# Changing an antibody Fv against a PPOX class enzyme

An arginine projects from a helix of the target, a PPOX class putative F420-dependent enzyme from Chloroflexota, in a site that mixes charged side chains with nonpolar ones. We follow an antibody Fv against this site, one mutant at a time. All structures and binding effects here are model predictions, and experiments might show something different.

Target sequence: MSLFNPDALALLQKPFIGRMAVVDFDGYPHSVPVWYMLDGDDLVITSFRDTRKVEYLRANPKGSIVVGGEDEVGIGYLIKGEFTVEDDLDWSWQRKITLLYEDPVTAEAHLAEWSQQPAVLIRLHPRKVVKVY

Starting Fv: VH: EVQLQESGPSLVKPSQTLSLTCSVTGDSISNGYWSWIRKFPGNKLEYMGYISFNGDTYYHPSLKSRISITRDTSKNQHYLQLSSVTTEDTATYYCANYALEYWGEGTLVTVSA VL: DIVLTQSPATLSVTPGDSVSLSCRASQSIKKLLHWYQQKSHESPRLLIKYASKLESGIPSRFSGSGSGTDFTLSINSVETEDFGMYFCQQRVSLPLTFGGGTKLEIK

Folding the sequences together gives this model.
């Protein structure tokens, strides 16, 4: 059973900038722009393993991603749920997501550089989807 | 797992259009970039071009006047058309993702009178 | 177009030998070089990404090195399943280009 209606799926399949929110160690929201991709009913994000958002998620997996609801994207969706973090050992997810947002030449140069550091796949397991505008 | 399969005629006459289909399973062609490559007799490989998730294309400059890559996202297929073929277009044709991690089985197309 | 020159064209070896295959680029491609294996009647198989990163499922006897214009694929203790064609491929600019290949054959 998908939490996404057809309009939400259509929006989420486009390479918009997502706004990821996680809880920092002091209990404040920590919000960052992210590149995302749908994988079935989940949203996936790549990150370097050794970043603050990954540290925060290991302490508290609850958070959200907002997509849309801005100037050129009128209607948006707030997707709440739990994040999991898993290794992206072959950088296959990092490559797949990067190619959605950058031209192939730029993406390849970045991937060659970025693959020198350990990467993780951050997966949002949706629990609630709220229309926003 | 991503799988790709080429299909189409194995024999094409000179001056006709070569038309091939790539069927993709295990991933959506609305994600990423999807490529055509060919291997000539004598083991020479040539990257022919791609179609992207949003329908943009890139074509090898030597083929640009004769090549067309299109897609049907509802069938999860992309297509190669190469017009005005000659015997020099005889090759094994492959489809693959842009990273060239996943290749189809390849299909030999012979151009002969 | 960036030209990749592979040498030798043919390399005849006995199983158990260790070998190195060369790929030279006509201009710097940094580390954006991939290596492929192709056996008879098969599709190309990705072995090495970005000059030195072993693809998942590829035996550890394969390794790659180099940057800039000079690259090497090494096979420690060749096994019978390793015979076939080997291609390098640059990914720094379009069109993507391949080397002419090295045939690894039994002596």
């Amino acid at each position: 059973m998908s939490l996404f209606n057809p309009d939400a799926l259509a929006l989420l399949q486009k390479p918009f900038i997502g706004r990821m929110a996680v809880v920092d160690f002091d209990g404040y929201p920590h919000s960052v722009p992210v590149w995302y991709m749908l994988d079935g009913d989940d949203l996936v994000i790549t990150s370097f393993r050794d970043t603050r958002k990954v540290e925060y998620l290991r302490a508290n997996p609850k958070g959200s991603i907002v997509v849309g609801g801005e100037d050129e994207v009128g209607i948006g969706y707030l997707i709440k749920g739990e994040f999991t973090v898993e290794d992206d050992l072959d950088w296959s997810w990092q490559r797949k997501i990067t190619l959605l947002y950058e031209d192939p030449v730029t993406a390849e140069a970045h991937l060659a550089e970025w693959s020198q550091q350990p990467a993780v796949l951050i997966r949002l397991h949706p629990r609630k989807v709220v229309k926003v505008y | 797992e991503v799988q790709l399969q080429e299909s189409g005629p194995s024999l094409v006459k000179p001056s006709q259009t070569l038309s091939l289909t790539c069927s993709v399973t295990g991933d959506s062609i609305s994600n990423g970039y999807w490529s055509w490559i060919r291997k000539f007799p004598g083991n020479k490989l040539e990257y022919m071009g791609y179609i992207s998730f949003n329908g943009d294309t890139y074509y090898h400059p030597s083929l640009k006047s004769r090549i067309s890559i299109t897609r049907d996202t509802s069938k999860n297929q992309h297509y190669l058309q190469l017009s005005s073929v000659t015997t020099e277009d005889t090759a094994t044709y492959y489809c693959a993702n842009y990273a060239l991690e996943y290749w189809g089985e390849g299909t030999l197309v012979t151009v002969s009178a | 177009d960036i030209v990749l020159t592979q040498s030798p064209a043919t390399l005849s070896v006995t199983p158990g030998d260790s070998v190195s295959l060369s790929c030279r680029a006509s201009q710097s491609i940094k580390k954006l070089l991939h290596w492929y294996q192709q056996k008879s009647h098969e599709s190309p198989r990705l072995l090495i990404k970005y000059a030195s990163k072993l693809e998942s499922g590829i035996p550890s006897r394969f390794s790659g090195s180099g940057s800039g214009t000079d690259f090497t694929l090494s096979i420690n203790s060749v096994e019978t399943e390793d015979f076939g064609m080997y291609f390098c491929q640059q990914r720094v600019s379009l069109p993507l280009t391949f080397g002419g290949g090295t045939k690894l054959e039994i002596k």

Antibody residues are labelled heavy or light, and all others belong to the target. Numbering runs sequentially along each chain and follows no antibody scheme. Each mutant is made from, and compared with, the parent sequence, meaning the best design so far.

## Light Y50V

Light Y50, in CDR-L2, hydrogen-bonds to target E108 and lies against E108, L111 and A112. With valine there, the mutant scores about the same as the parent sequence, which stays.

Valine reaches only A112. Contacts shift across both chains: light K53 gains a hydrogen bond to S115, for example, while heavy D27 loses its salt bridge with K96. These gains and losses may cancel.

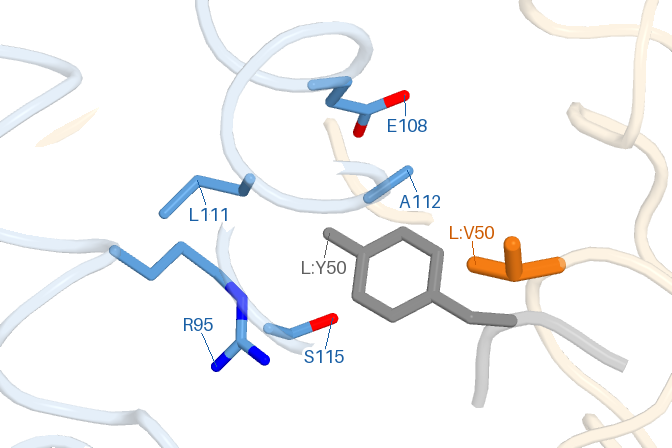
Light Y50V near target E108, L111 and A112, with the old side chain in gray, the new one in orange and target residues in blue. Dashes in these pictures mark polar contacts in a single prediction; some don't hold up in repeat predictions, and the text doesn't count them.

## Heavy D27Q + light Y50R

Heavy D27, in CDR-H1, pairs with target K96, while light Y50 covers the patch around E108. The double mutant is expected to be a far weaker binder and is dropped.

It cannot be placed on the target reliably, so its contacts are unknown. Giving up a salt bridge and an aromatic surface together may be too costly, but neither change can be blamed alone.

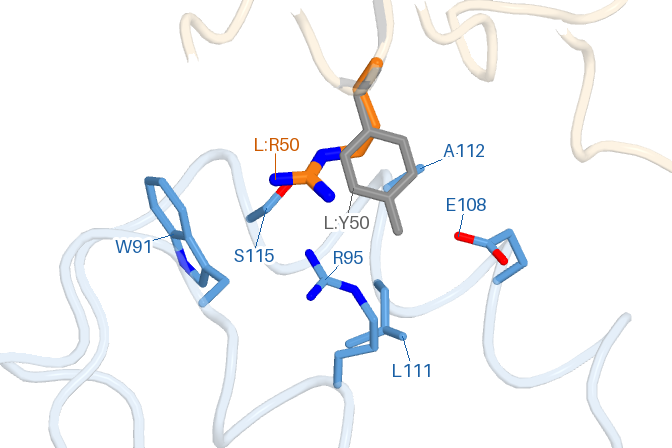
Light Y50R, laid onto the earlier design's pose, near target R95, E108, L111 and A112.

## Heavy F53K

In CDR-H2, heavy F53 rests on target L100. Lysine in its place is inferior by the score and is not kept.

The lysine still touches L100, but a flexible, charged chain is probably a poorer partner for leucine. Farther away, light Y50 stops packing against E108, and light E55 approaches the similarly charged D90.

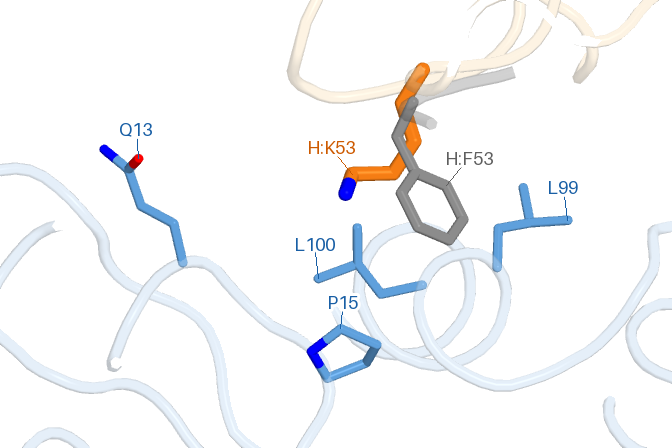
Heavy F53K beside target L99 and L100.

## Heavy Y33H + light K53V

Heavy Y33, in CDR-H1, lies across target L99 and P104, and light K53, in CDR-L2, leans on W91. Changing both is expected to give a weaker binder, so the parent sequence stands.

Histidine keeps L99 and hydrogen-bonds to its backbone but loses P104, while valine finds no lasting partner. Again light Y50 loses its packing on E108 and light E55 nears D90. Reduced packing is a plausible cause, though the two changes cannot be separated.

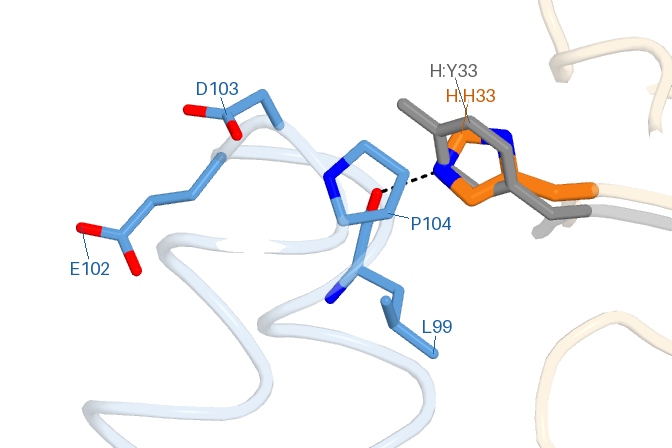
Heavy Y33H with target L99, E102, D103 and P104.

## Light L32I

Light L32, in CDR-L1, sits against target E108 and A112. The isoleucine mutant is superior by the score and becomes the parent sequence.

Isoleucine branches closer to the backbone but touches the same two residues. Elsewhere, the backbone of light S56 gains a hydrogen bond to D90, light E55 moves near that aspartate, and light K53 leaves W91. A subtly better fit is possible, but the contacts offer no clear explanation.

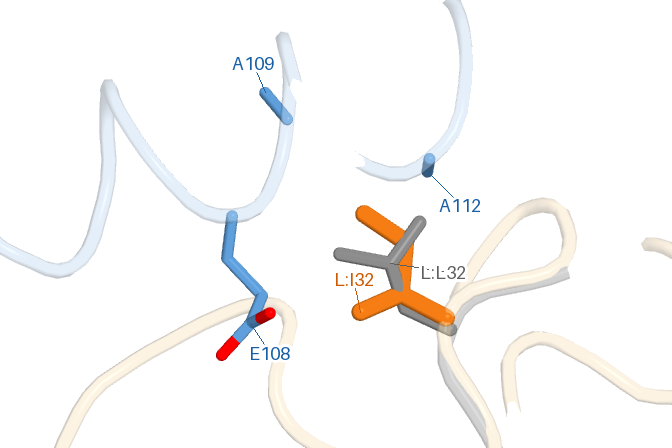
Light L32I against target E108, A109 and A112.

## Heavy N31A

Heavy N31, in CDR-H1, contacts M37 on a target strand. Trimming it to alanine leaves expected binding essentially unchanged, and asparagine stays.

Alanine only grazes M37, which suggests that this contact contributes little. Light-chain contacts also shift, away from D90 and toward S115.

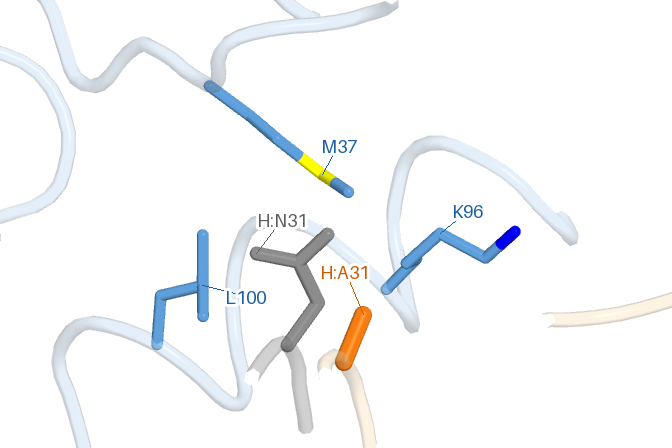
Heavy N31A near target M37, K96 and L100.

## Heavy Y98L

From CDR-H3, heavy Y98 presses on target L99 and P104. A weaker binder is expected with leucine, and the change is set aside.

Leucine meets the same two residues, so the contacts do not explain the loss. A broad, flat ring may cover this surface better than a branched chain.

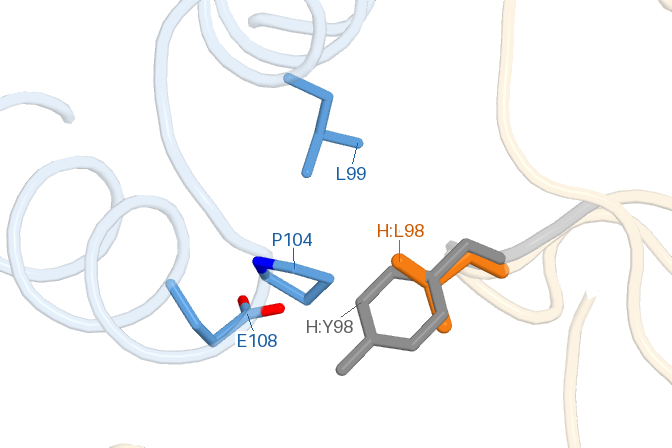
Heavy Y98L with target L99, P104 and E108.

## Light Y50V in the light L32I background

Light Y50 still hydrogen-bonds to target E108 and covers L111 and A112, but the parent sequence now carries light I32. This time valine is inferior by the score, and tyrosine stays.

Valine again touches only A112. Heavy Y98 picks up E108, but light I32 loses A112, heavy A99 loses R95, and light K49 loses its hydrogen bond to the D90 backbone. There seems to be less compensation here, a reminder that a neutral change in one background can be costly in another.

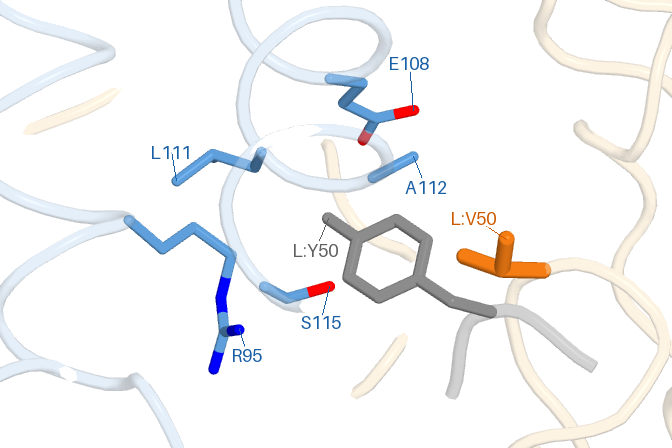
Light Y50V near target R95, E108, L111, A112 and S115.

## Heavy G32D

Heavy G32, in CDR-H1, has no side chain and only brushes target L100. With aspartate, the Fv is expected to be a stronger binder, and the change is carried forward.

The new carboxylate forms a salt bridge with R95, which heavy E101 also engages. Arginine can bond to more than one acidic partner, so the gain probably comes from adding a charge pair where glycine offers almost nothing.

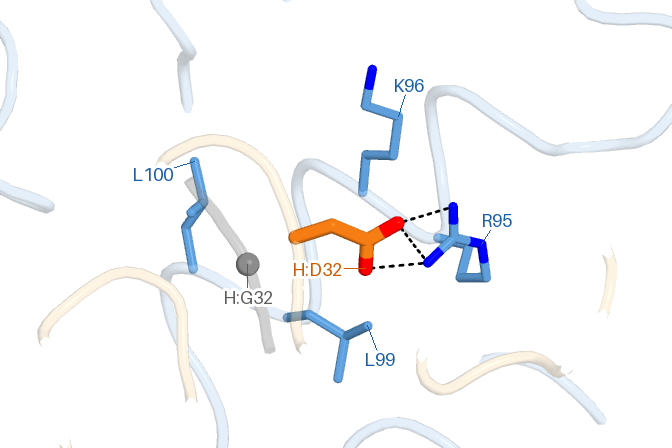
Heavy G32D beside target R95, K96, L99 and L100.

## Heavy Y98F + light S56N

In the current parent sequence, heavy Y98 rests on target P104, and light S56, in CDR-L2, hydrogen-bonds to D90. By the score this pair of changes is inferior, and neither is kept.

Phenylalanine contacts L99, P104 and E108, but asparagine scarcely reaches D90, and light Y50 no longer packs against E108. The lost hydrogen bond may outweigh the added packing, although the missing tyrosine hydroxyl could also matter.

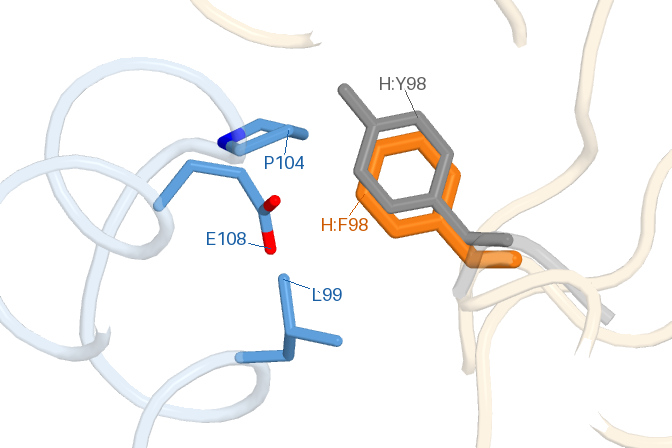
Heavy Y98F among target L99, P104 and E108.

## Heavy F53N + light K53T

Heavy F53 lies on target L100, while light K53 now touches W91 and S115 and hydrogen-bonds to the S115 backbone. Together the two changes are superior by the score, and both enter the parent sequence.

Asparagine keeps L100 and adds a hydrogen bond to the L99 backbone, which the earlier lysine lacks. Threonine retains W91, light Y50 takes up contact with S115, and heavy D32 settles against K96. The new backbone bond is a plausible contributor, but neither change is tested alone.

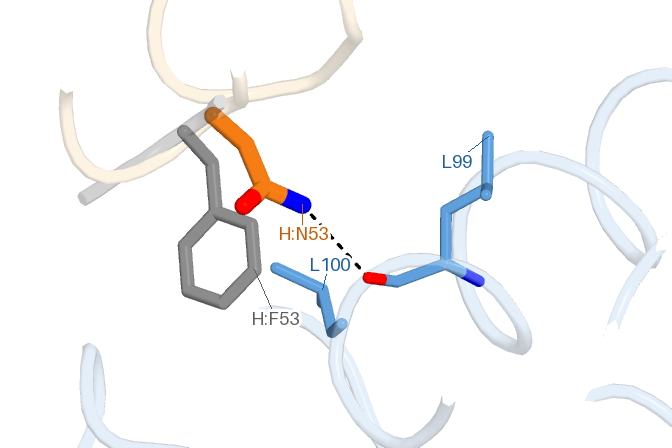
Heavy F53N next to target L99 and L100.

## Heavy N97V

Heavy N97, in CDR-H3, makes only glancing contact with target R95. The valine mutant is about level with the parent sequence and is not adopted.

Valine is just as marginal a neighbor of R95, which may be why exchanging a polar group for a nonpolar one matters so little.

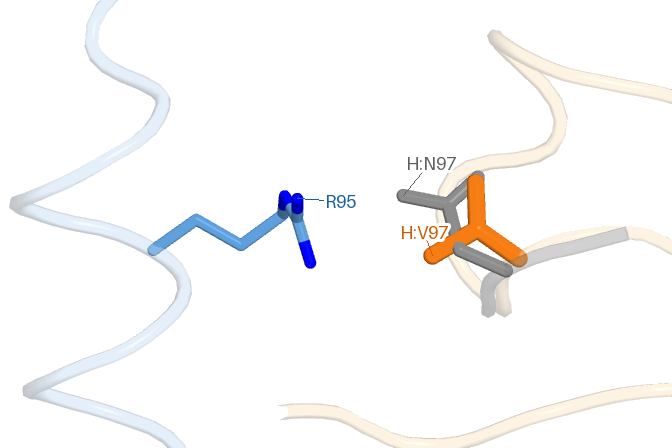
Heavy N97V near target R95.

## Heavy A99G + light E55H

Heavy A99, in CDR-H3, touches target R95. Light E55, in CDR-L2, lies against D90, putting two negative charges close together. This mutant is expected to be a stronger binder and takes over as the parent sequence.

Histidine stays against D90 and hydrogen-bonds to it, while glycine gives up most of the contact with R95. Replacing repulsion with a hydrogen bond is an appealing explanation, but glycine's backbone freedom could also help, so the gain belongs to the pair.

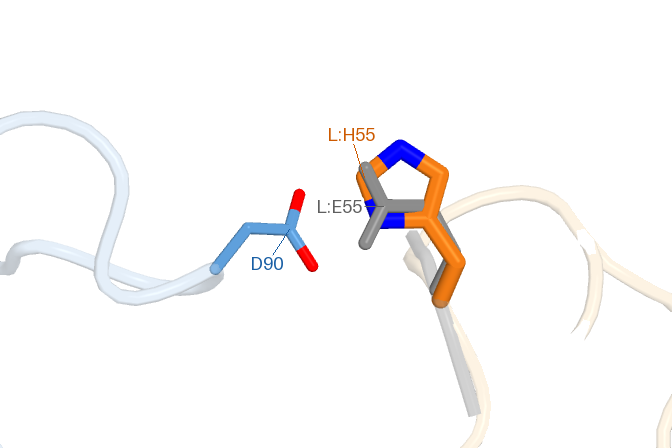
Light E55H beside target D90.

## Heavy D32G

Heavy D32 forms a salt bridge with target R95 and rests against K96. Returning it to glycine is inferior by the score, so aspartate remains.

Glycine holds no stable contact. Heavy E101 also loses its salt bridge with R95, and heavy N53 its bond to the L99 backbone. New contacts from light K49 and light Y50 apparently fail to make up for this. The reversal suggests that the aspartate supports neighboring interactions as well as making its own.

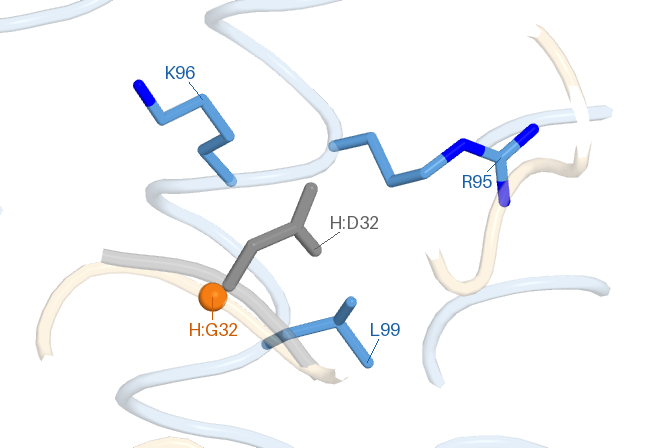
Heavy D32G with target R95, K96 and L99.

## Light L94I

Light L94, in CDR-L3, meets target V105. Isoleucine makes no appreciable difference to the score, and leucine is retained.

The new side chain touches P104 as well as V105. Either isomer seems to serve this nonpolar spot, and an extra contact need not improve predicted binding.

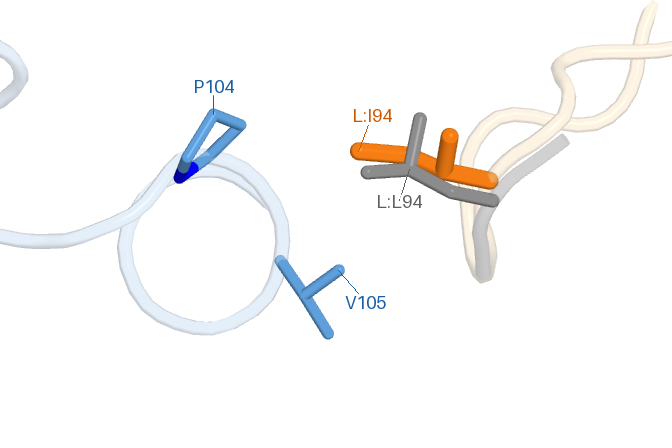
Light L94I against target P104 and V105.

## Light R91Y

Light R91, also in CDR-L3, lies along target E108 and forms a salt bridge with it. Tyrosine is expected to make a much weaker binder, and the parent sequence is unchanged.

The ring still contacts E108 but cannot pair with its charge. Heavy D32 also loses its salt bridge with R95, and light Y50 its packing on E108. Heavy Y98 reaches E108 and light Y50 hydrogen-bonds to R95, but the lost charge pairs probably dominate.

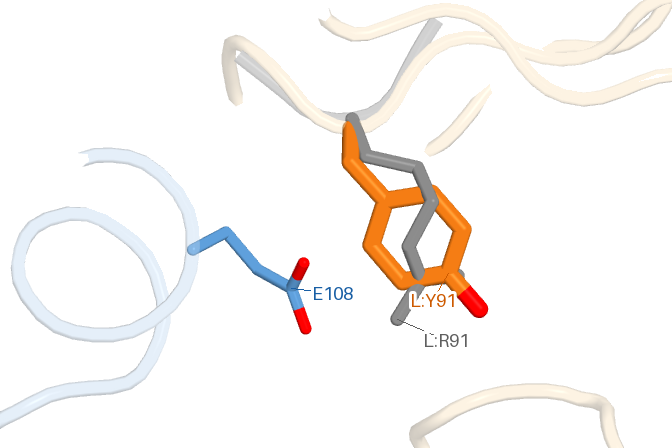
Light R91Y beside target E108.

## The resulting Fv

The best design carries heavy G32D + heavy F53N + heavy A99G + light L32I + light K53T + light E55H. It is far superior to the starting Fv by the score, and its interface is predicted with confidence.

Final Fv: VH: EVQLQESGPSLVKPSQTLSLTCSVTGDSISNDYWSWIRKFPGNKLEYMGYISNNGDTYYHPSLKSRISITRDTSKNQHYLQLSSVTTEDTATYYCANYGLEYWGEGTLVTVSA VL: DIVLTQSPATLSVTPGDSVSLSCRASQSIKKILHWYQQKSHESPRLLIKYASTLHSGIPSRFSGSGSGTDFTLSINSVETEDFGMYFCQQRVSLPLTFGGGTKLEIK

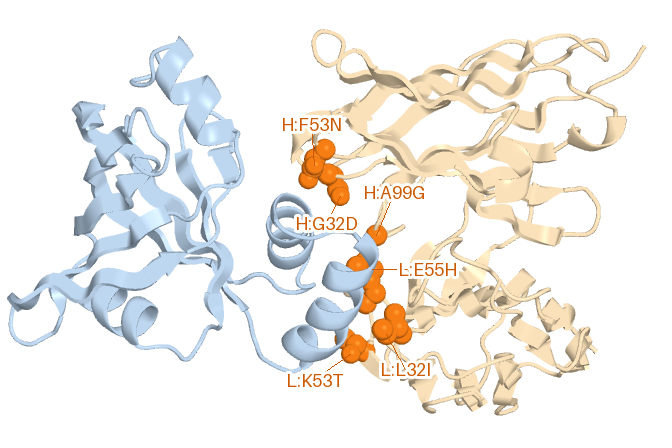
The whole final complex, with the target in pale blue, the Fv in pale orange and side chains that differ from the start as orange spheres.

## What this target wants from a binder

The predictions favor opposite charges facing two residues on the target's helices: acidic heavy D32 and heavy E101 at R95, and basic light R91 at E108. Single changes support heavy D32 and light R91 directly. Heavy D27 adds a salt bridge with K96, though it is never changed alone.

Around these charge pairs, the favored design uses tyrosines to cover nonpolar surface, with heavy Y33 and heavy Y98 at the L99 and P104 patch and light Y50 spanning E108 to S115. Isoleucine is preferred to leucine at light position 32, facing A112, while either suits light position 94, facing V105.

Hydrogen-bonding side chains appear to suit the remaining spots: light H55 and light S56 at D90, and heavy N53 at the L99 backbone. That evidence comes from paired changes, as does the support for heavy G99 and light T53. Heavy positions 31 and 97 each tolerate the one change tried.

The predictions argue against removing the charged partners of R95 and E108, replacing the interface tyrosines with smaller side chains, or putting lysine against L100. More tentatively, they also discourage an acidic side chain beside D90.